Designing a minibinder for a bacterial COQ10 START domain protein

How does a helical binder grip a site built from greasy side chains, exposed loop backbone and a few charges? It must cover the nonpolar surface without leaving polar groups buried and unpaired. Here the target is a bacterial coenzyme Q-binding protein COQ10 START domain-containing protein, and its partner is a 72-residue minibinder.

Target sequence: MPRIEKSVSVNAPAEKLFEVLQQAESFAQFLPHARNVQVLERTENGVLVEWEVIAPGVGMPVRWKSRHTIDAANHRVTMQPEGDSLVKLNGEWRVEPEGAGSKLAAILDYEANVPPMFASLAQNAVNTIIQDWLNGFKQRAEG

Starting binder: MSEEELTERLIRELEEIIRHALDFLDYFKRVLEELEDEEEAEEAREFAILVLRGRIAYAEEVVRDYLRALRQ

Here is the predicted structure of the unmutated complex.
């Protein structure tokens, strides 16, 4: 299962960035490639979300359900896939203080149910999406 | 959003759909040129058809959203 570890420095306090990570109902407004993000269920510890993403290089909608779990003590939001889908993302977004600002890290594993000859296309799409999402969260928090 | 702004958005979205289609086609052609195994070629064609059907559905959604927005 391929793993992605990427990070970005954010010119905003960790607490503000962590709040941005929790606002799933707003994600489609500022996250690139995210056409729709719908909160299906709320719990004390997080939300169940349905993502609809237009994958770069492929250009068709990919839909999946993801359980976002909030770990406030560690400034961490985890994502666990629920149900069957072409692409599954599992892992977490983690916020750390960094001077007067913060650092956002994505630590994610992905599965892409695609034929082997398209594996590179899928890998490139996922890497592009995660990098652009890091930048999207950064810009929203700094804004 | 003004009718002009909605139309500009529609055009951008359709241009993006076309660009993705051309990029995918280039990738698919290279895949077919490199494959020697007929079973792998069949898998590639089946996936390309899946992608094409997904793109058609998406383009229809884009047009439908535009028409809905014009209603108001």
């Amino acid at each position: 299962m391929p793993r992605i570890e990427k990070s970005v420095s954010v010119n905003a306090p960790a607490e503000k960035l962590f709040e941005v990570l929790q606002q799933a109902e707003s994600f489609a407004q500022f996250l690139p490639h995210a056409r729709n993000v719908q909160v299906l269920e709320r719990t004390e510890n997080g939300v169940l979300v349905e993502w609809e993403v237009i994958a770069p290089g492929v250009g068709m909608p990919v839909r999946w359900k993801s359980r976002h779990t909030i770990d406030a003590a560690n400034h961490r939001v985890t994502m666990q896939p629920e149900g069957d889908s072409l692409v599954k993302l599992n892992g977490e977004w983690r916020v750390e203080p960094e001077g007067a600002g913060s650092k956002l890290a994505a630590i994610l594993d992905y599965e892409a149910n695609v034929p082997p000859m398209f594996a590179s296309l899928a890998q490139n799409a996922v890497n592009t999406i995660i990098q652009d999402w890091l930048n999207g969260f950064k810009q929203r928090a700094e804004g | 959003m003004s009718e002009e702004e909605l139309t500009e958005r529609l055009i951008r979205e359709l241009e993006e759909i076309i660009r993705h289609a051309l990029d995918f086609l280039d990738y698919f052609k290279r895949v077919l040129e490199e494959l020697e195994d007929e079973e792998e070629a069949e898998e590639a064609r089946e996936f390309a058809i899946l992608v094409l059907r997904g793109r058609i559905a998406y383009a229809e959604e884009v047009v439908r959203d535009y028409l809905r927005a014009l209603r108001q």

The site includes two target loops, Pro56 to Val58 and Val114 to Phe118, and strands bearing Arg35, Ile54, Gly59, Met60 and Pro61. Two binder helices lie against it, and every replacement below is in the binder. The structures and the effects of each change are inferred by computation, not measured.

1. The first variant is H20D+L50Y. His20, on helix 1, rests against target Pro56 and Gly59, while Leu50, on helix 2, grazes target Met60. Our model estimates that the pair boosts binding, and both replacements are kept. Asp20 only brushes target Gly57 and Gly59, but Tyr50 settles against Met60. The broad ring may cover the methionine better, though neither replacement is tested alone.

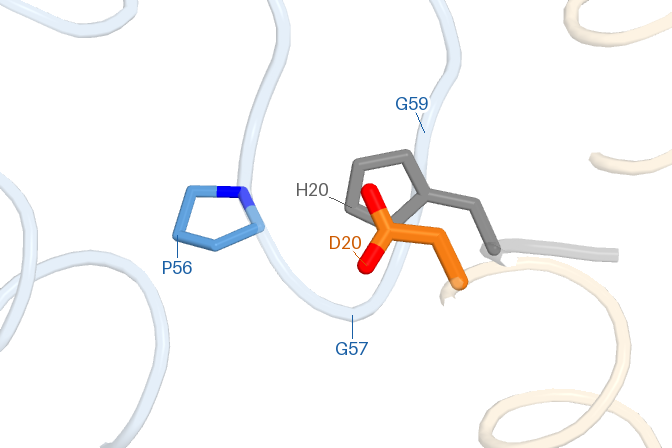
Binder replacement H20D, with the old side chain in gray, the new one in orange, and target Pro56, Gly57 and Gly59 in blue. In every panel, a dashed line is a polar contact in that particular model; some don't hold up in repeat predictions, and the text doesn't count them.

2. Y58T replaces a helix 2 tyrosine that lies against target Arg35, Ile54 and Pro61. The predicted interaction with the target suffers, so Tyr58 stays. Of those partners, threonine retains only Ile54, probably because it is too short to span all three.

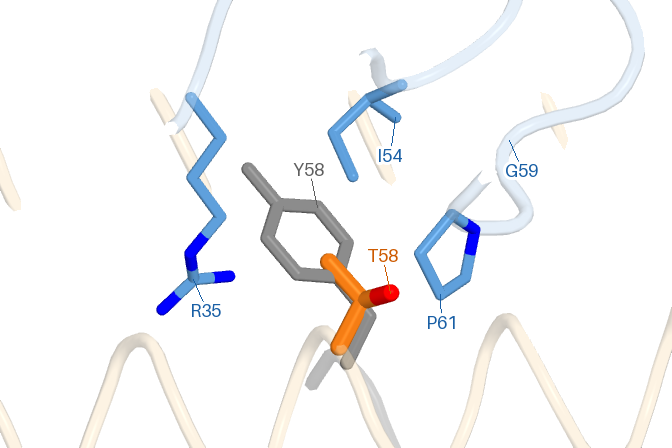
Y58T beside target Arg35, Ile54, Gly59 and Pro61.

3. D20Q+Y27E changes the lightly engaged Asp20 along with Tyr27, a helix 1 residue that hydrogen bonds to the backbone of target Met117 and contacts target Phe118 and Leu121. Swapped into the best design so far, the pair leaves modelled binding about the same and is not kept. Gln20 hydrogen bonds to the backbone of target Gly59, while Glu27 hardly reaches Phe118. A gain and a loss may be cancelling.

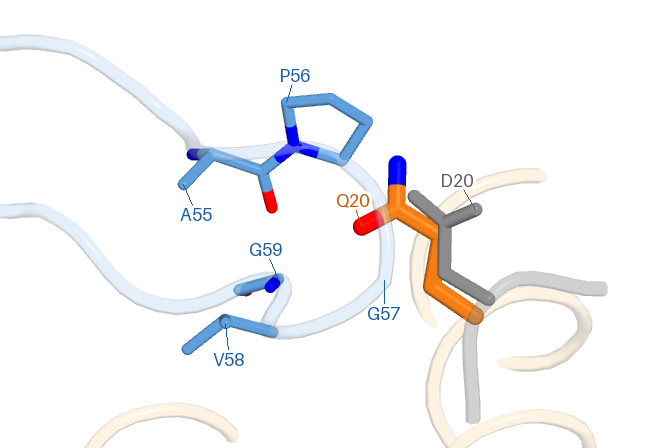
D20Q beside the target stretch from Ala55 to Gly59.

4. Y27V+E61D replaces the same tyrosine and shortens Glu61, which sits on helix 2 and forms a salt bridge with target Arg35. The computed outcome is no real change in binding, and neither replacement is adopted. Val27 still contacts target Phe118, and Asp61 preserves the salt bridge. This suggests that the hydrogen bond from Tyr27 is dispensable.

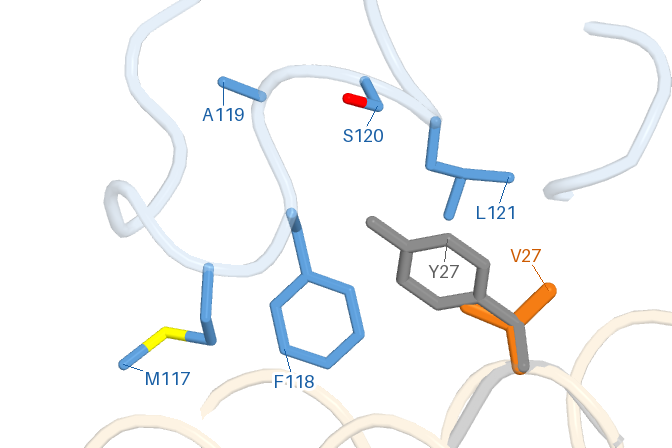
Y27V near target Met117, Phe118 and Leu121.

5. F47Y+Y58S alters two rings on helix 2: Phe47, nestled against target Val114, Pro115 and Phe118, and Tyr58, over target Arg35, Ile54 and Pro61. With this pair, the binder is expected to bind far less tightly, and the variant is dropped. Tyr47 keeps the same partners, whereas Ser58 only skims the surface. Lost packing at position 58 would fit the threonine result, although the added hydroxyl at 47 may also carry a cost.

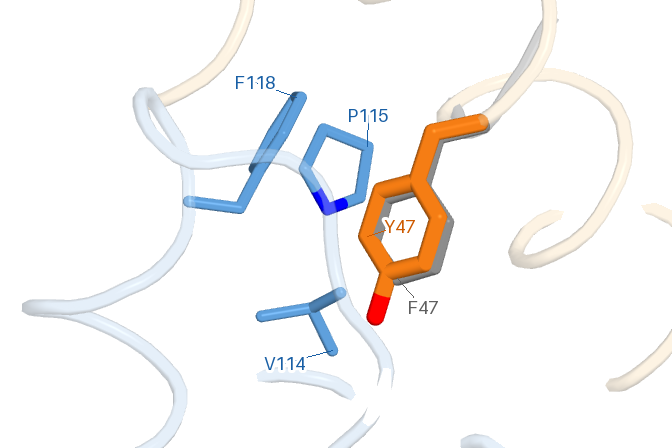
F47Y beside target Val114, Pro115 and Phe118.

6. Y27E+D65E again changes the tyrosine bonded to the backbone of target Met117, and lengthens Asp65, a helix 2 residue just within reach of target Arg35. This binder is predicted to outperform the best design so far and takes its place. Glu65 forms a salt bridge with Arg35, plausibly thanks to its extra methylene, and Glu27 lies against target Phe118 and Leu121. Elsewhere, binder Asp20 gains a hydrogen bond to the backbone of target Gly57, while binder Glu61 eases away from Arg35. The gain cannot be assigned to either replacement alone.

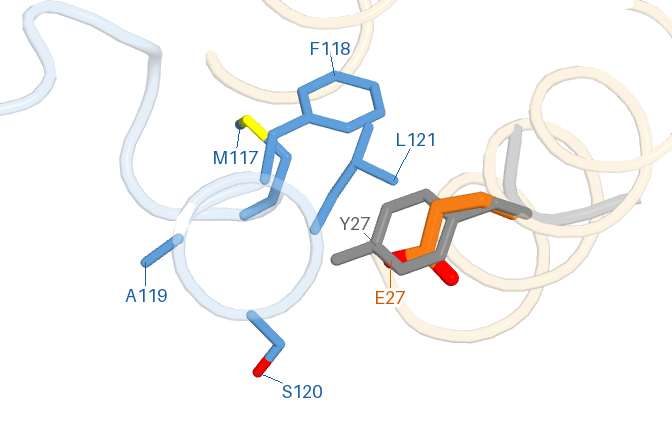
Y27E near target Met117, Phe118 and Leu121.

7. Y50L+Y58F restores leucine where Tyr50 covers target Met60, and removes the hydroxyl from Tyr58 beside target Arg35, Ile54 and Pro61. Our model estimates that this greatly diminishes binding, so both tyrosines remain. The new side chains keep the same partners, so local contacts do not explain the drop. Farther away, binder Asp20 loses its bond to target Gly57 and binder Glu27 leaves target Leu121, hinting at a shift in how the binder sits.

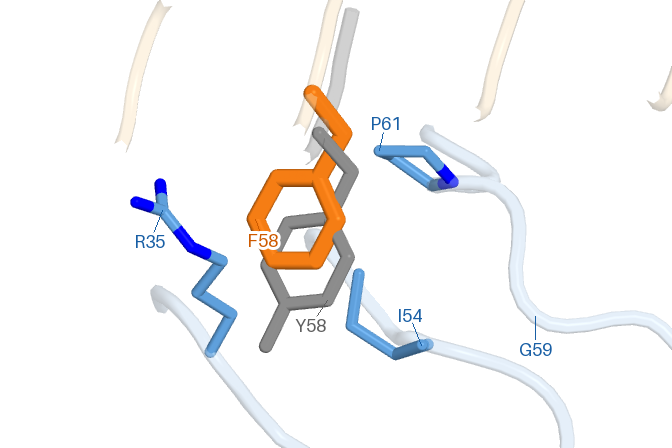
Y58F beside target Arg35, Ile54, Gly59 and Pro61.

8. F47I+E65W exchanges the ring against target Val114, Pro115 and Phe118, together with the glutamate paired with target Arg35. The modelled interaction suffers badly, and the variant is set aside. The binder cannot be placed reliably, so its new contacts are unknown. Giving up an aromatic contact and a salt bridge together may be too much.

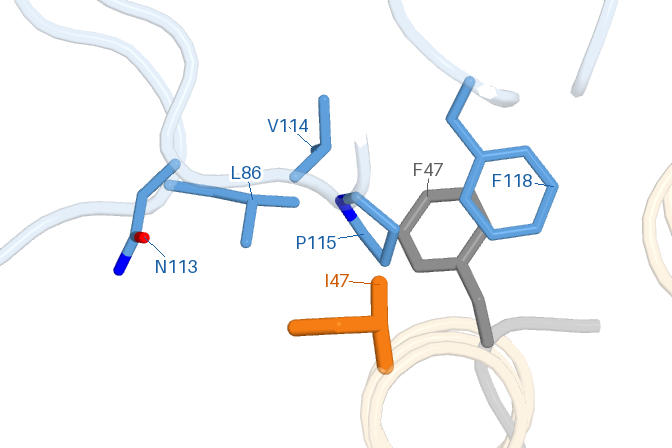
F47I with target Leu86, Val114, Pro115 and Phe118.

9. E61Y replaces a glutamate that by now only grazes target Arg35. Introduced into the best design so far, it sharply impairs predicted binding and is rejected. Tyr61 finds no stable partner, and binder Glu65 and Asp20 lose their respective bonds to target Arg35 and Gly57. A bulky, neutral ring may disturb the charged cluster around the arginine, so even a light contact is not necessarily free to change.

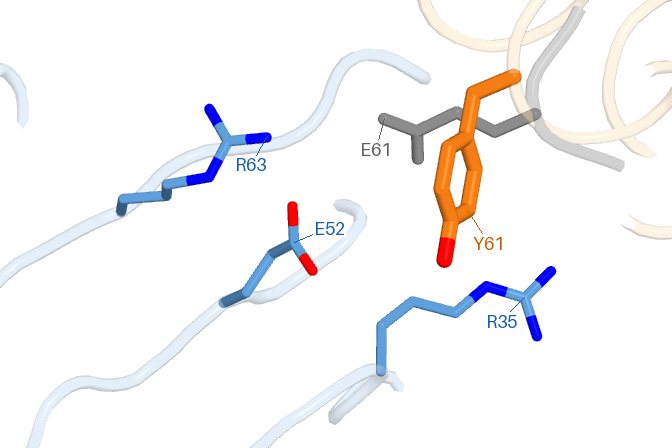
E61Y near target Arg35, Glu52 and Arg63.

10. Y58G+E65D removes the side chain spanning target Arg35, Ile54 and Pro61, and shortens the acid paired with that arginine. The computed outcome is a large loss of binding, and neither replacement is kept. Asp65 still makes the salt bridge, but Gly58 merely brushes Pro61. The missing ring is the likelier cause, and glycine may also loosen the helix.

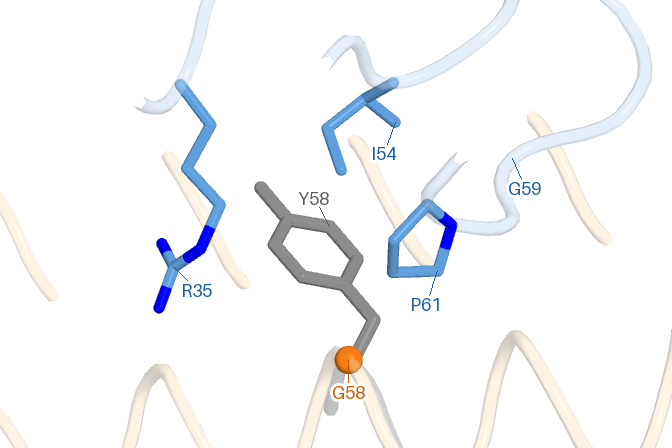
Y58G beside target Arg35, Ile54, Gly59 and Pro61.

11. A44S adds a hydroxyl to a helix 2 alanine tucked against target Met117 and Phe118. With A44S, the binder is expected to bind much less tightly, so alanine stays. Ser44 makes only faint contact with either residue, and binder Asp20 and Glu27 also lose contacts. This snug, nonpolar spot probably offers a hydroxyl nothing in return for shedding its water.

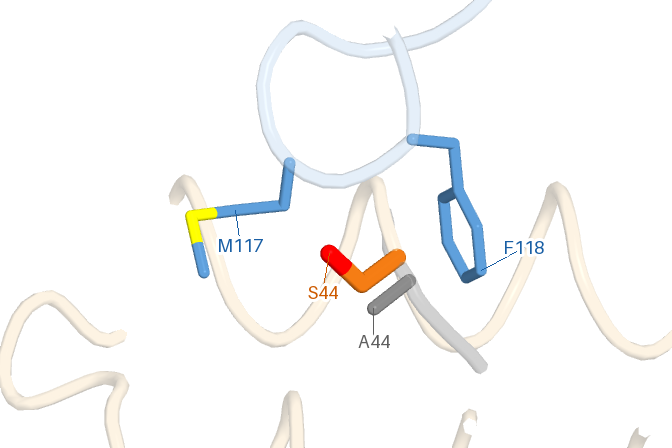
A44S beside target Met117 and Phe118.

12. F24V replaces a helix 1 ring that leans on target Phe118 and Leu121. In the prediction, this binder falls far short of the best design so far and is discarded. Val24 contacts target Val58 instead, while binder Phe28 moves onto Phe118. Valine seems too small to fill the original space, and the rearrangement apparently does not compensate.

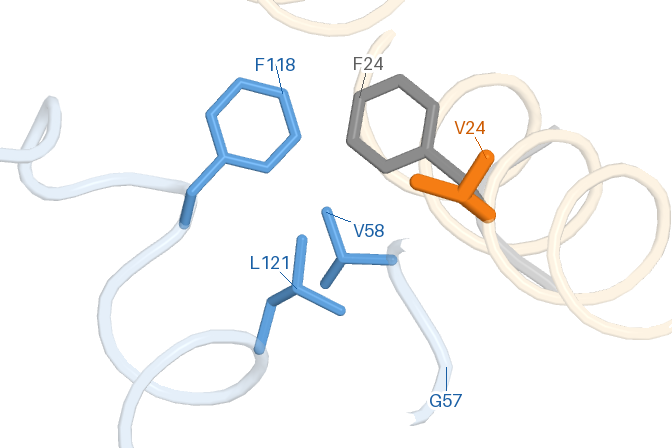
F24V among target Gly57, Val58, Phe118 and Leu121.

13. D20R+Y58R puts arginine in place of Asp20, bonded to the backbone of target Gly57, and Tyr58, lying on target Arg35, Ile54 and Pro61. Our model estimates that binding is greatly diminished, and the pair is not retained. No dependable bound arrangement emerges. Repulsion between binder Arg58 and target Arg35 is one possible cause, and loss of the aspartate's hydrogen bond is another.

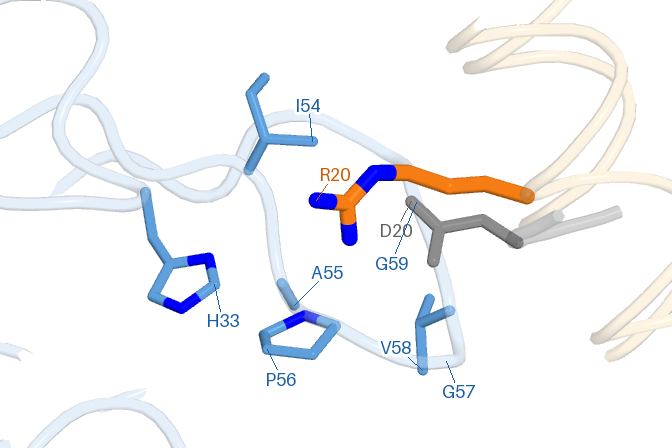
D20R with target His33 and the stretch from Ile54 to Gly59.

14. R55I replaces a helix 2 arginine that hydrogen bonds to the backbone of target Val58. The predicted interaction benefits, and this becomes the best design so far. Ile55 gives up that bond and fits against target Gly59 and Met60. Binder Asp23 now meets target Gly57, and binder Phe24 takes over from binder Val51 at target Val58. Compact nonpolar packing appears to be worth more here than a hydrogen bond from a long, flexible side chain.

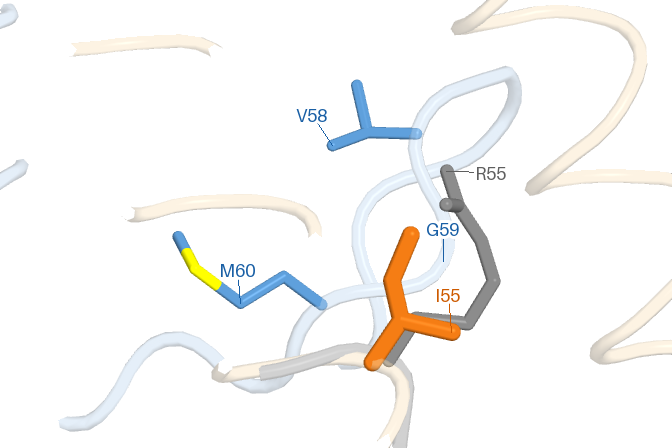
R55I beside target Val58, Gly59 and Met60.

15. D20S+F28M changes the aspartate bonded to target Gly57 and a helix 1 phenylalanine at the fringe of target Phe118. Swapped into the best design so far, the pair impairs modelled binding and is left out. Ser20 lacks the hydrogen bond, Met28 has no lasting contact, and binder Phe24 slips off Phe118. Either replacement could be responsible, since Phe28 may help position its neighbor on the helix.

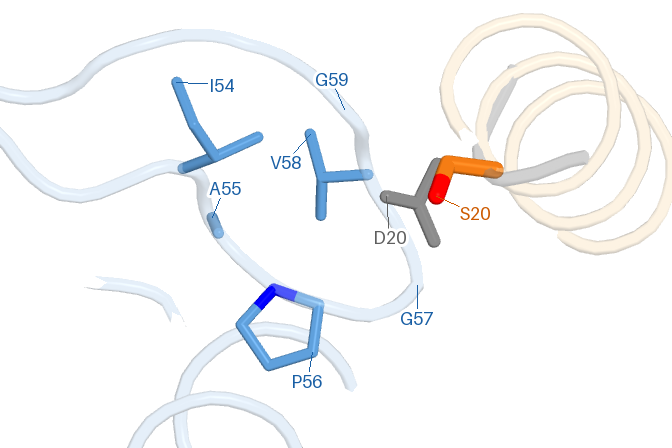
D20S beside the target stretch from Ile54 to Gly59.

16. Y50A+I55F changes two residues that contact target Met60, with Ile55 also touching target Gly59. The expected outcome is a large loss of binding, so neither is carried forward. Ala50 scarcely reaches Met60, Phe55 lies on target Val58 and Gly59, and binder Asp20 and Asp23 lose their hold on target Gly57. Uncovering the methionine is a plausible cause, as is crowding of the loop by the new ring.

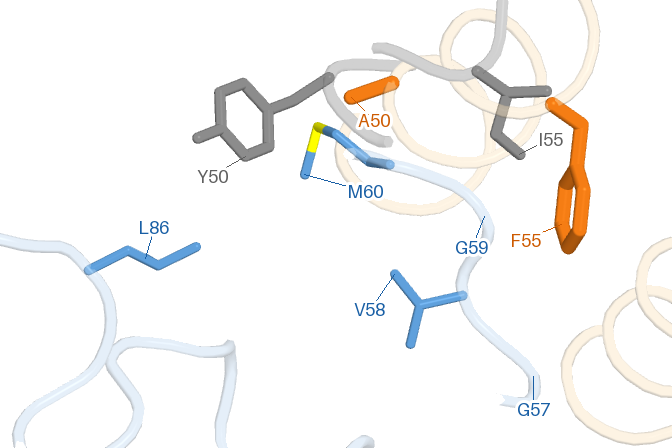
I55F and Y50A with target Gly57, Val58, Gly59, Met60 and Leu86.

The best design overall carries H20D+Y27E+L50Y+R55I+D65E. It is predicted to bind far better than the starting design, and its interface is modelled with confidence.

Final binder: MSEEELTERLIRELEEIIRDALDFLDEFKRVLEELEDEEEAEEAREFAIYVLRGIIAYAEEVVREYLRALRQ

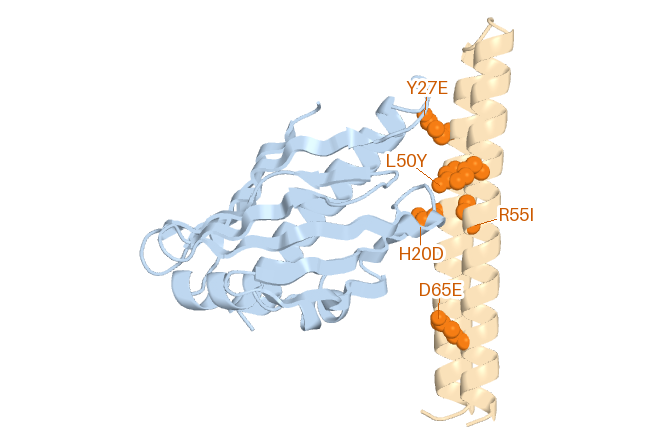
The final complex, with the target in pale blue, the binder in pale orange, and side chains that differ from the start as orange spheres.

For this target, the predictions favor a nonpolar core with acidic side chains at its edges. Around target Phe118, they favor binder Phe24, Phe47 and a small, nonpolar Ala44, while binder position 27 is more tolerant. Target Met60 is best covered by binder Tyr50, Val51 and Ile55, with the isoleucine's benefit shown on its own. Binder position 58 prefers tyrosine, which spans target Arg35, Ile54 and Pro61 and, in the final model, hydrogen bonds to the arginine. Binder Glu61 and Glu65 pair with that same arginine, and binder Asp20 bonds to the backbone of target Gly57. On the binder, the predictions argue against shrinking the rings at 24 and 58, adding a hydroxyl at 44, or trading the acid at 61 for a bulky aromatic.